# An antibody Fv on the helical face of FlgN

The surface covered by this antibody Fv lay along the helices of the flagellar export chaperone FlgN from Alteromonadaceae, where leucines and isoleucines sat beside charged and polar side chains. All structures and outcomes were computed rather than measured, so every effect on binding is a prediction.

Target: MSDMRDALNQQQQQLKQLSLVLENELALISARNADALMKLLEDKESLLNDIAEQDRLIARLYPAQEDKHAFEDDIQLIDKLLEECRYRTDINQKAVEQGQLRLAHLRNMIVESRAKESMTYDKTGQTHSGNKGKGISA

Starting design: VH: EVQLVESGGGLVQPGGSLRLSCAASGFIMSLSAISWVRQAPGKGLEWVSLIRGARNIIYYADSVKGRFTISRDNSKNTLYLQMNSLRAEDTAVYYCARNPRKFLPDNEYVWGQGTLVTVSS VL: DIQMTQSPSSLSASVGDRVTITCQASQDIINSLNWYQQKPGKAPKLLIYDASTLHTGVPSRFSGSGSGTDFTFTISSLQPEDIATYYCQQDYSDRLTFGQGTKVEIK

Structure prediction before any mutation:
Amino acid sequence: MSDMRDALNQQQQQLKQLSLVLENELALISARNADALMKLLEDKESLLNDIAEQDRLIARLYPAQEDKHAFEDDIQLIDKLLEECRYRTDINQKAVEQGQLRLAHLRNMIVESRAKESMTYDKTGQTHSGNKGKGISA
Amino acid sequence: EVQLVESGGGLVQPGGSLRLSCAASGFIMSLSAISWVRQAPGKGLEWVSLIRGARNIIYYADSVKGRFTISRDNSKNTLYLQMNSLRAEDTAVYYCARNPRKFLPDNEYVWGQGTLVTVSS
Amino acid sequence: DIQMTQSPSSLSASVGDRVTITCQASQDIINSLNWYQQKPGKAPKLLIYDASTLHTGVPSRFSGSGSGTDFTFTISSLQPEDIATYYCQQDYSDRLTFGQGTKVEIK
């Protein structure tokens, strides 16, 4: 159905945008640019709310679909984008807590852990936590 | 509207098999991490197995590996736990649980009501 | 596997008291720590995820803090309905593990 495809495409675009926001977040944490970081965190919060709203829409539309198989590729792409965003969120959370000098080490640990476990780093990112905002703005 | 409902528990003899089901509503199971967690009478929570994401990333606790198989039917939005070679120590209430999604705003992260598995002669 | 050591195993406190439960991970789990409440005969409920984020509908008297290996769960003013067993649980690894639980009772 067109509505379901549109909803999935919208979420894909929102998650791609979130990945870019998370990249910018890390750069601003590293640069210690508190003013720019606070503005970015406002945009990030708005985007996260939009993604959550889209997620609820998709959950409402999905049960009624006649051929759920038609959306498997879209769902797999969303799943991959969600994993990427979790991974980036975890790196950013660690950067806030342990400082700039440990960033490369953390990235290497996460990459090696994913390879060894044959799984992605799934739940260690902090997307909604005030810790990132509070820690950075202080 | 987010719900998980387990079924399939019962009494079985040692060495027997059971298949548990967990029916999900209100979310797409293949975009979540779902676990089986068990609780023996009077004991704490013990994680059993997890399936995550559309790529069917699967893990088992060492205590059940080789005997239990987790699987998912995405068209029915249903999770299964096939339990073979059951032992007395597998006696527990079995829950399915949706694990929190870390970076998204707060979603309903729920557990089912549980289904009792008793392994006894 | 990541071992979660929870303390104390049980406690007894009066209505209005501040209650603190600690959880220690055997390795750095960043903030990947959840807190659950389980009342007798019921399924567990998520109270806190990501170490400090309250789940929707959870009263503000519940809070969590910590990162790395040391985490704290607090009830600022214990209420009669808070009688339950509380569990910490890490989700840093897809091989999830729970603490042993803390049974909270009212004097």

The prefixes H: and L: mark the antibody's heavy and light chains, and unprefixed residues belong to FlgN. Numbering is sequential along each chain. Each trial was made from, and compared with, the working design, meaning the best up to that point.

## The loops around Glu83 and Asp90

The first trial, H:R52H/L:D94K, was predicted to be very harmful. In CDR-H2, H:Arg52 had formed a salt bridge with Glu83, despite lying near the like-charged Arg86, while L:Asp94 in CDR-L3 had no stable partner. The variant could not be placed reliably on FlgN. Histidine is shorter than arginine and mostly neutral, so losing the bridge may have mattered, but the charge reversal could also have been responsible.

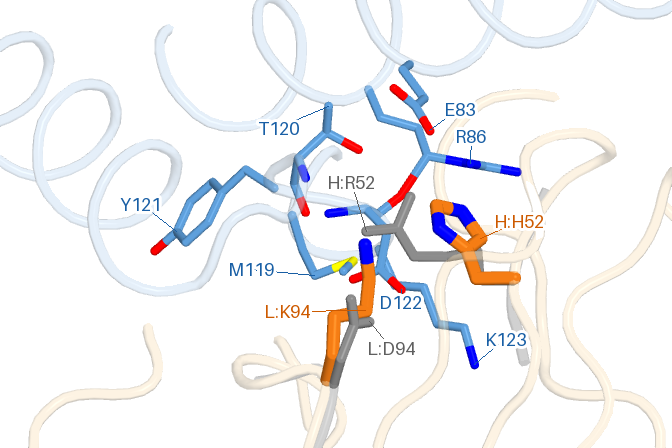
H:R52H/L:D94K overlaid on the earlier pose near Glu83 and Arg86, with old side chains gray, new ones orange and target residues blue. The close-ups each come from a single predicted structure, whose polar contacts are dashed; the discussion ignores those that don't recur across predictions.

H:K102Y, in CDR-H3, was also predicted to be very harmful. The lysine had made no lasting contact, yet with tyrosine the model found no convincing binding position. The contacts did not explain this.

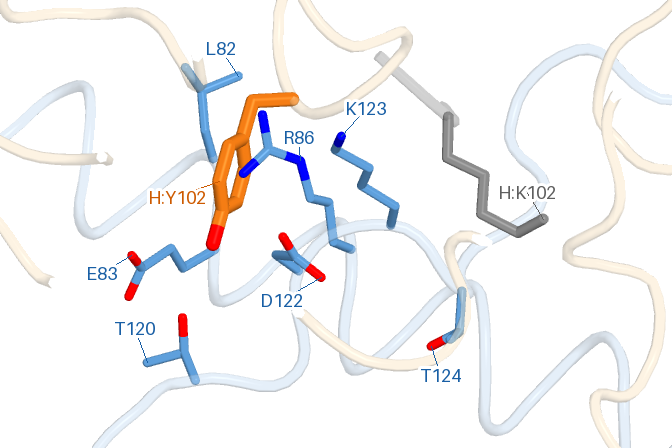
H:K102Y overlaid on the earlier pose near Leu82, Glu83 and Arg86.

The prediction for L:S32H was that it would be helpful. This CDR-L1 serine had not steadily reached FlgN, whereas histidine rested against Asp90 and hydrogen-bonded to it, probably thanks to its longer, polar side chain. The Fv shifted, bringing H:Arg55 against Gln76 and H:Leu104 against Asp55, while H:Leu31 and H:Ala54 lost packing on Asp79. The swap entered the working design.

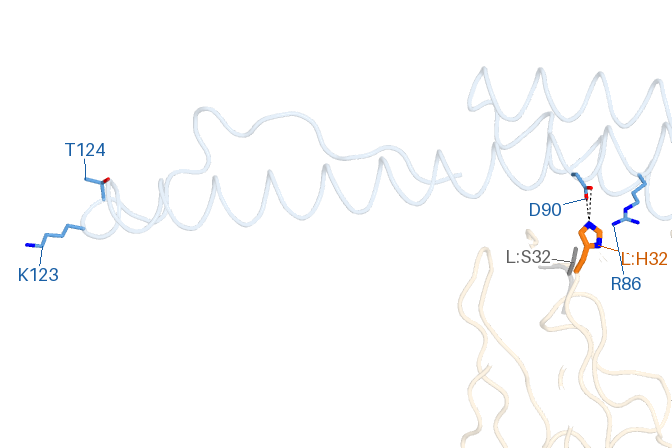
L:S32H with Arg86 and Asp90.

## CDR-H3 and the leucine patch

H:F103E was predicted to be harmful. The phenylalanine ring had lain against Leu18, Leu48, Leu82, Cys85 and Arg86. In a shifted pose, glutamate retained only Leu48 and added a backbone hydrogen bond with Lys44. A carboxylate, which is costly to remove from water, presumably suited this largely nonpolar patch poorly.

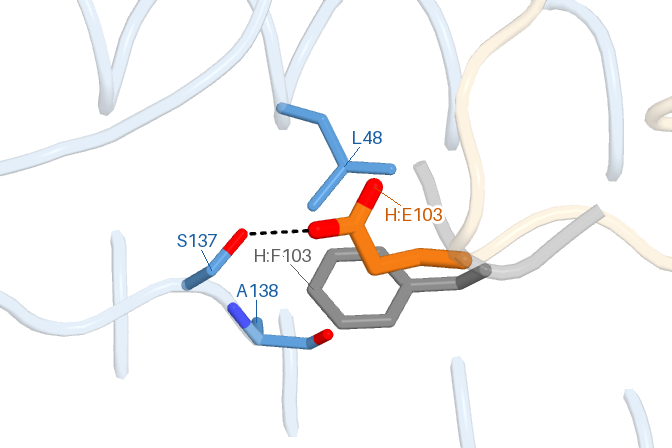
H:F103E near Leu48, with the old binder overlaid on the new pose.

Next door, H:L104F was predicted to be harmless, though no improvement. Phenylalanine kept the leucine's contacts with Asp55 and Leu82 and added Ile51. Meanwhile H:Arg101 gave up Asp79 and Leu82 for a salt bridge with Asp55, so gains and losses may have cancelled. Leucine stayed.

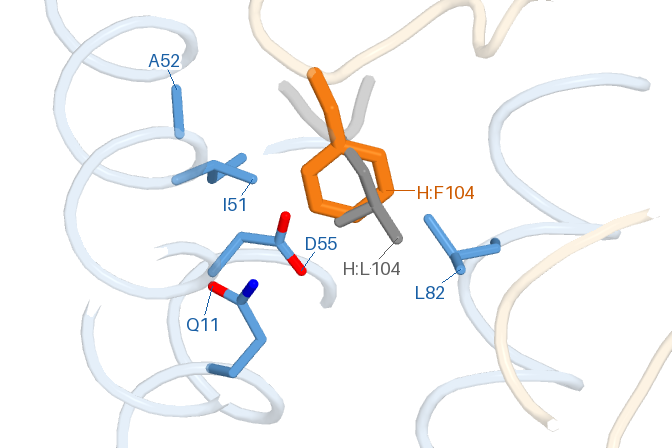
H:L104F with Ile51, Asp55 and Leu82.

## The edge near Tyr62 and Ile75

Together, H:S30W/L:D91W were predicted to be harmful. In CDR-H1, tryptophan lay against Tyr62 and Ile75, where serine had only grazed Ile75. In CDR-L3, however, the backbone hydrogen bond from L:Asp91 to Arg86 vanished, and the shifted pose also cost H:Arg101 its bonds to Asp79. The added packing apparently did not compensate, though neither swap was tested alone.

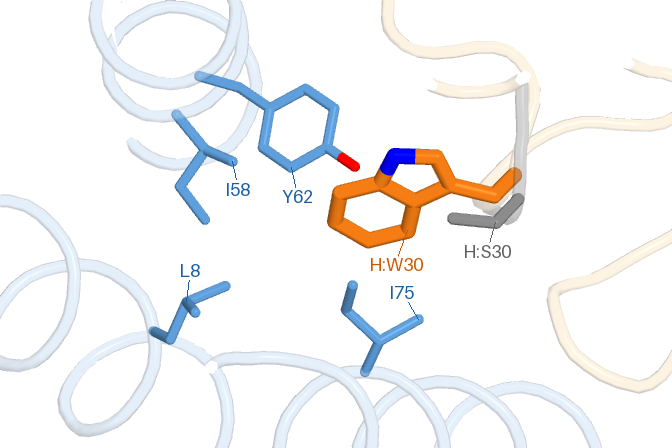
H:S30W with Ile58, Tyr62 and Ile75.

H:A54E, in CDR-H2, came out as harmless in the prediction, with no gain. Alanine had touched Ile75 and Gln76. Glutamate touched Gln76 and Glu72, bringing two negative charges close together. The position seemed to have room for a longer side chain, but alanine was retained.

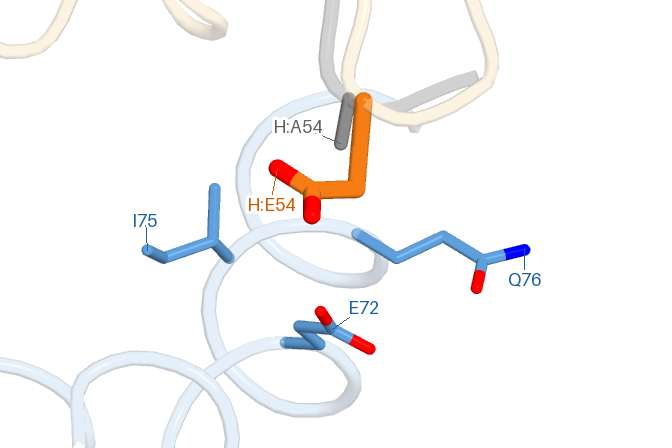
H:A54E with Glu72, Ile75 and Gln76.

The CDR-H1 pair H:I28K/H:S30N was predicted to be very harmful. H:Ile28 had nestled against Ile58 and Tyr62, H:Ser30 had brushed Ile75, and the variant yielded no dependable complex. Placing a charge on that nonpolar surface was a plausible cause, although the asparagine could not be excluded.

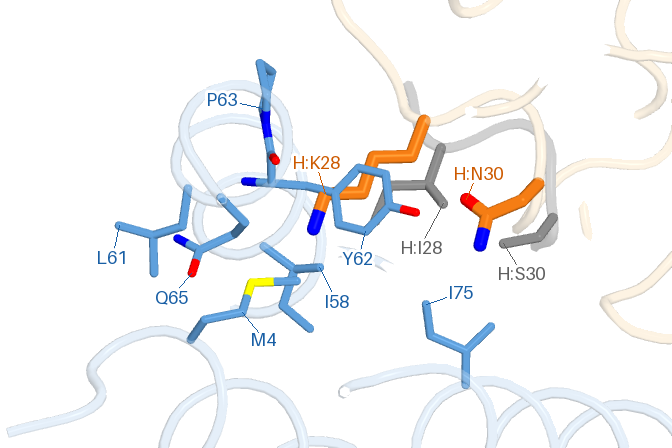
H:I28K/H:S30N overlaid on the earlier pose near Ile58, Tyr62 and Ile75.

## Along the helix from Asp79 to Gln93

The CDR-H3 pair H:R101Y/H:K102R was predicted to be helpful. H:Arg101 had touched Leu82 and held Asp79 through a salt bridge and a hydrogen bond to its backbone. Tyrosine instead lay across Leu82, Glu83 and Arg86 and hydrogen-bonded to Glu83, while H:Arg102 lost the Thr89 contact that lysine had by then acquired. As the pose moved, H:Leu31 and H:Ala54 regained Asp79. A ring with a hydroxyl plausibly suited this mixed surface, but the gain belonged to the pair, and both swaps joined the working design.

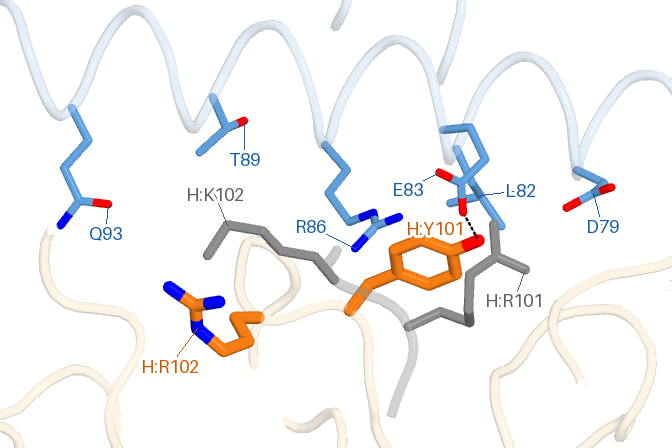
H:R101Y/H:K102R with Asp79, Leu82, Glu83, Arg86 and Thr89.

For H:L31H/L:I30F, the predicted effect was very harmful. H:Leu31 had fitted among Ile75, Ile78, Asp79 and Leu82, and L:Ile30 had rested on Gln93. No trustworthy pose remained. Histidine may have been too polar for the first site, or phenylalanine too bulky for the second.

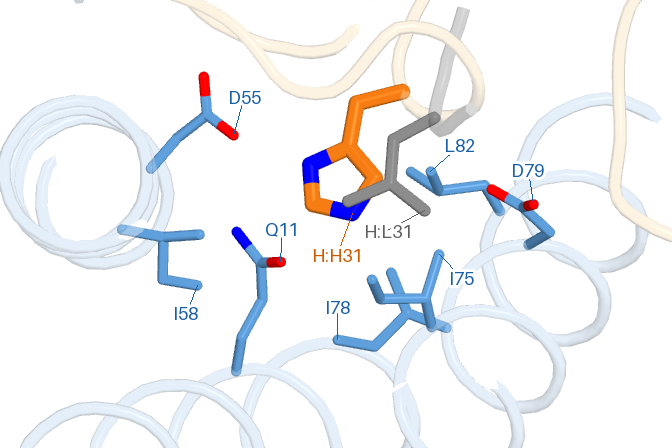
H:L31H with Ile75, Ile78, Asp79 and Leu82.

L:N31Y, in CDR-L1, was predicted to be harmful. Tyrosine touched Gln93 as asparagine had, but the Fv moved and L:Ile30 lost that same residue, although H:Tyr101 gained a hydrogen bond to Asp79. The larger ring may have displaced its neighbor.

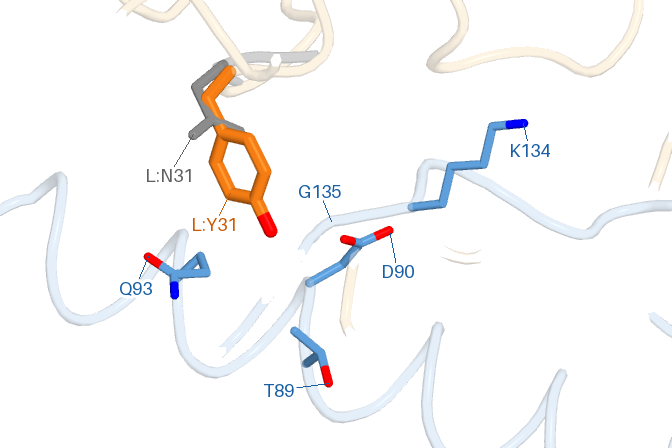
L:N31Y near Thr89, Asp90 and Gln93, with the old binder overlaid on the new pose.

## The charges at Asp79 and Arg86

Reversing a CDR-H2 charge with H:R55E was predicted to be harmless, without any advantage. Arginine had formed a salt bridge and a backbone hydrogen bond with Asp79, whereas glutamate hydrogen-bonded to Gln76. The salt bridge thus appeared replaceable, though arginine was kept.

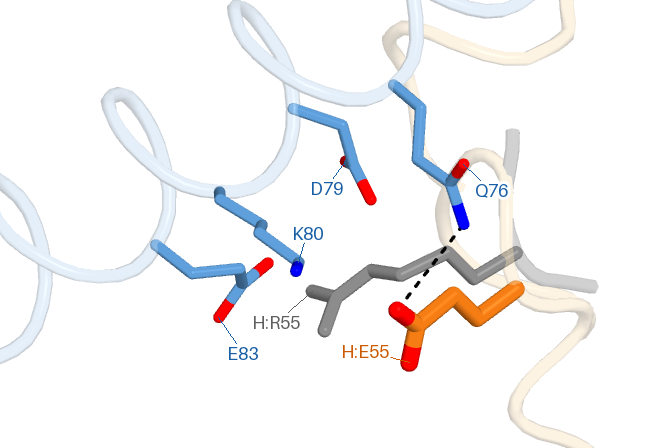
H:R55E with Gln76, Asp79 and Lys80.

At the same position, H:R55N was predicted to be very harmful. The model could no longer settle on a complex. Losing the positive charge could not alone explain this, since glutamate had been tolerated. Asparagine may have been too short to find another partner, but the contacts left the cause open.

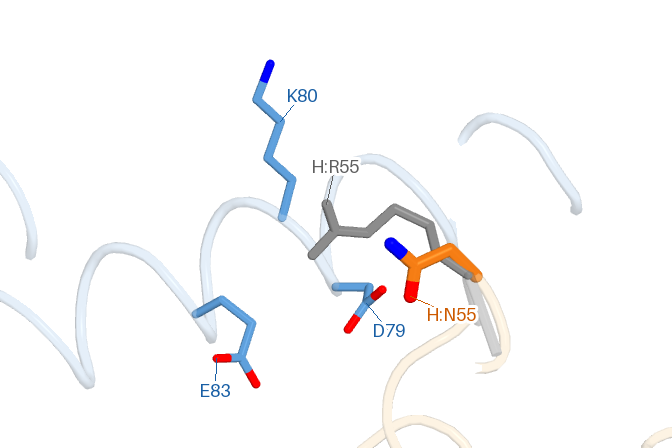
H:R55N overlaid on the earlier pose near Asp79, Lys80 and Glu83.

L:D94L was likewise predicted to be very harmful. In the working design, L:Asp94 now formed a salt bridge with Arg86, and with leucine there was no credible pose. This single swap suggested that an acid mattered here. It also fitted the first trial, which had put lysine at this position, although the bridge had not then been evident.

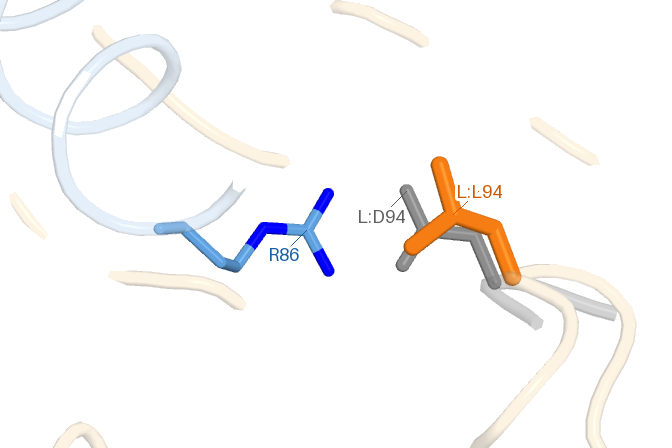
L:D94L overlaid on the earlier pose beside Arg86.

## CDR-L1 and the central heavy-chain contacts

H:N99I/L:I30L was predicted to be helpful. Position H:99, in CDR-H3, made no consistent contact before or after. L:Leu30 reached both Gln93 and Lys94, where isoleucine had reached only Gln93. In the adjusted pose, L:His32 hydrogen-bonded to Gln93, while L:Asp28 lost its salt bridge to Lys94 and H:Tyr101 its packing on Glu83. Leucine's different branching may have improved the fit, or H:Ile99 may have acted through loop shape. Both were carried forward.

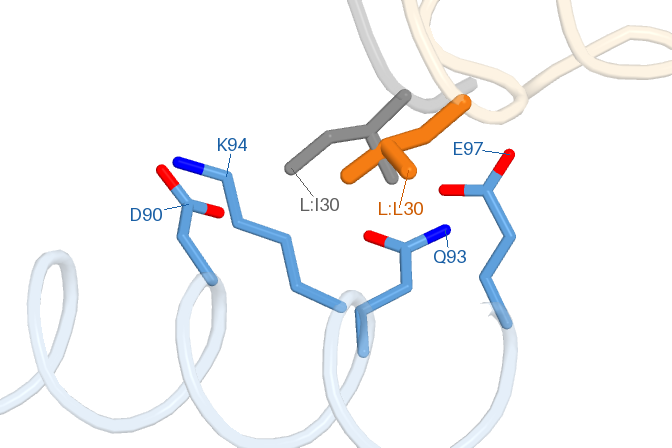
L:I30L with Gln93, Lys94 and Glu97.

The combination H:R52S/H:F103Y was predicted to be very harmful. H:Arg52 had bridged to Glu83 and leaned on Arg86, and H:Phe103 had contacted Leu18, Leu82, Cys85, Arg86 and Thr89. The variant had no reliable placement. Serine could not supply the salt bridge, and tyrosine would bring a hydroxyl into a mostly nonpolar site, so either might have been responsible.

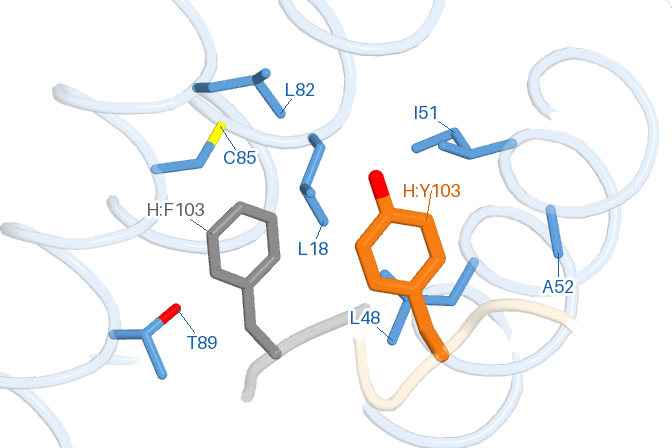
H:F103Y overlaid on the earlier pose among Leu18, Leu48, Leu82, Cys85 and Thr89.

H:R52S/L:N31T was predicted to be very harmful too. The swaps replaced the partner of Glu83 and an asparagine that now hydrogen-bonded to Gln93, and the binding position became uncertain. Every variant lacking H:Arg52 had fared this way, which implicated the arginine, though each carried a second swap.

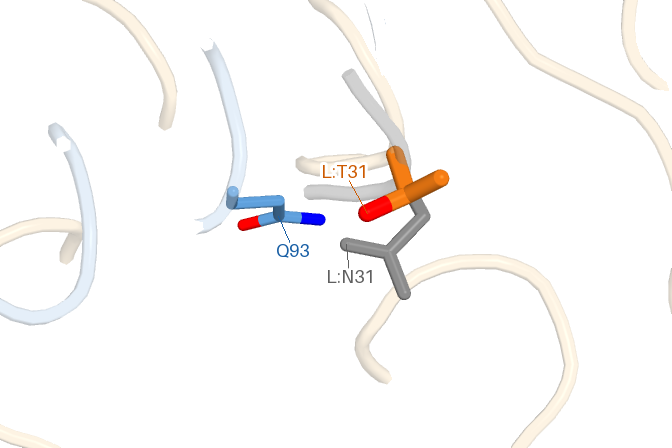
L:N31T overlaid on the earlier pose beside Gln93.

## The interface as a whole

The best design overall carried L:S32H, H:R101Y/H:K102R and H:N99I/L:I30L. It was predicted to bind far better than the starting design, with a confidently modeled interface.

Final design: VH: EVQLVESGGGLVQPGGSLRLSCAASGFIMSLSAISWVRQAPGKGLEWVSLIRGARNIIYYADSVKGRFTISRDNSKNTLYLQMNSLRAEDTAVYYCARIPYRFLPDNEYVWGQGTLVTVSS VL: DIQMTQSPSSLSASVGDRVTITCQASQDILNHLNWYQQKPGKAPKLLIYDASTLHTGVPSRFSGSGSGTDFTFTISSLQPEDIATYYCQQDYSDRLTFGQGTKVEIK

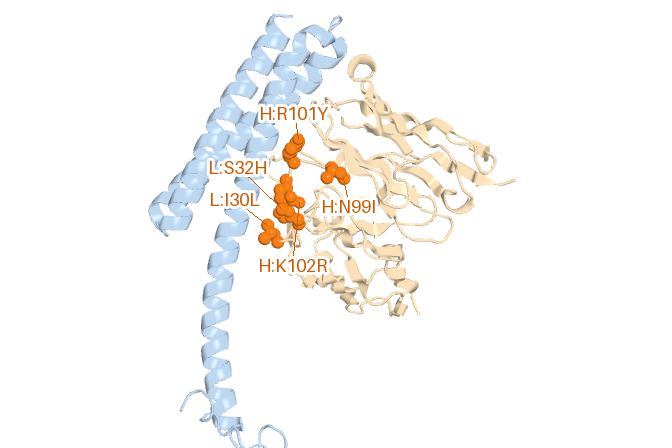
The whole final complex, with FlgN pale blue, the Fv pale orange and side chains that differ from the start as orange spheres.

The predictions favored a nonpolar center, with H:Phe103 against Leu18, Leu82 and Cys85, flanked by aliphatic H:Leu31 near Ile75 and Ile78 and H:Ile28 on Tyr62. Around it they favored complementary charges, with H:Arg52 facing Glu83 and L:Asp94 facing Arg86, and a tyrosine at H:101, accompanied by H:Arg102, that could both pack and hydrogen-bond. Near Gln93 they favored leucine at L:30, accompanied by H:Ile99, and the hydrogen-bonding L:Asn31 and L:His32. Of these preferences, single swaps supported only those at H:103, L:94, L:31 and L:32.

Glutamate at H:54 or H:55 and phenylalanine at H:104 were tolerated without predicted benefit. The predictions argued against an acid at H:103, loss of the acid at L:94, asparagine at H:55 and tyrosine at H:102 or L:31. On the weaker evidence of paired swaps, they also discouraged replacing H:Arg52 or putting polar side chains at H:28 and H:31.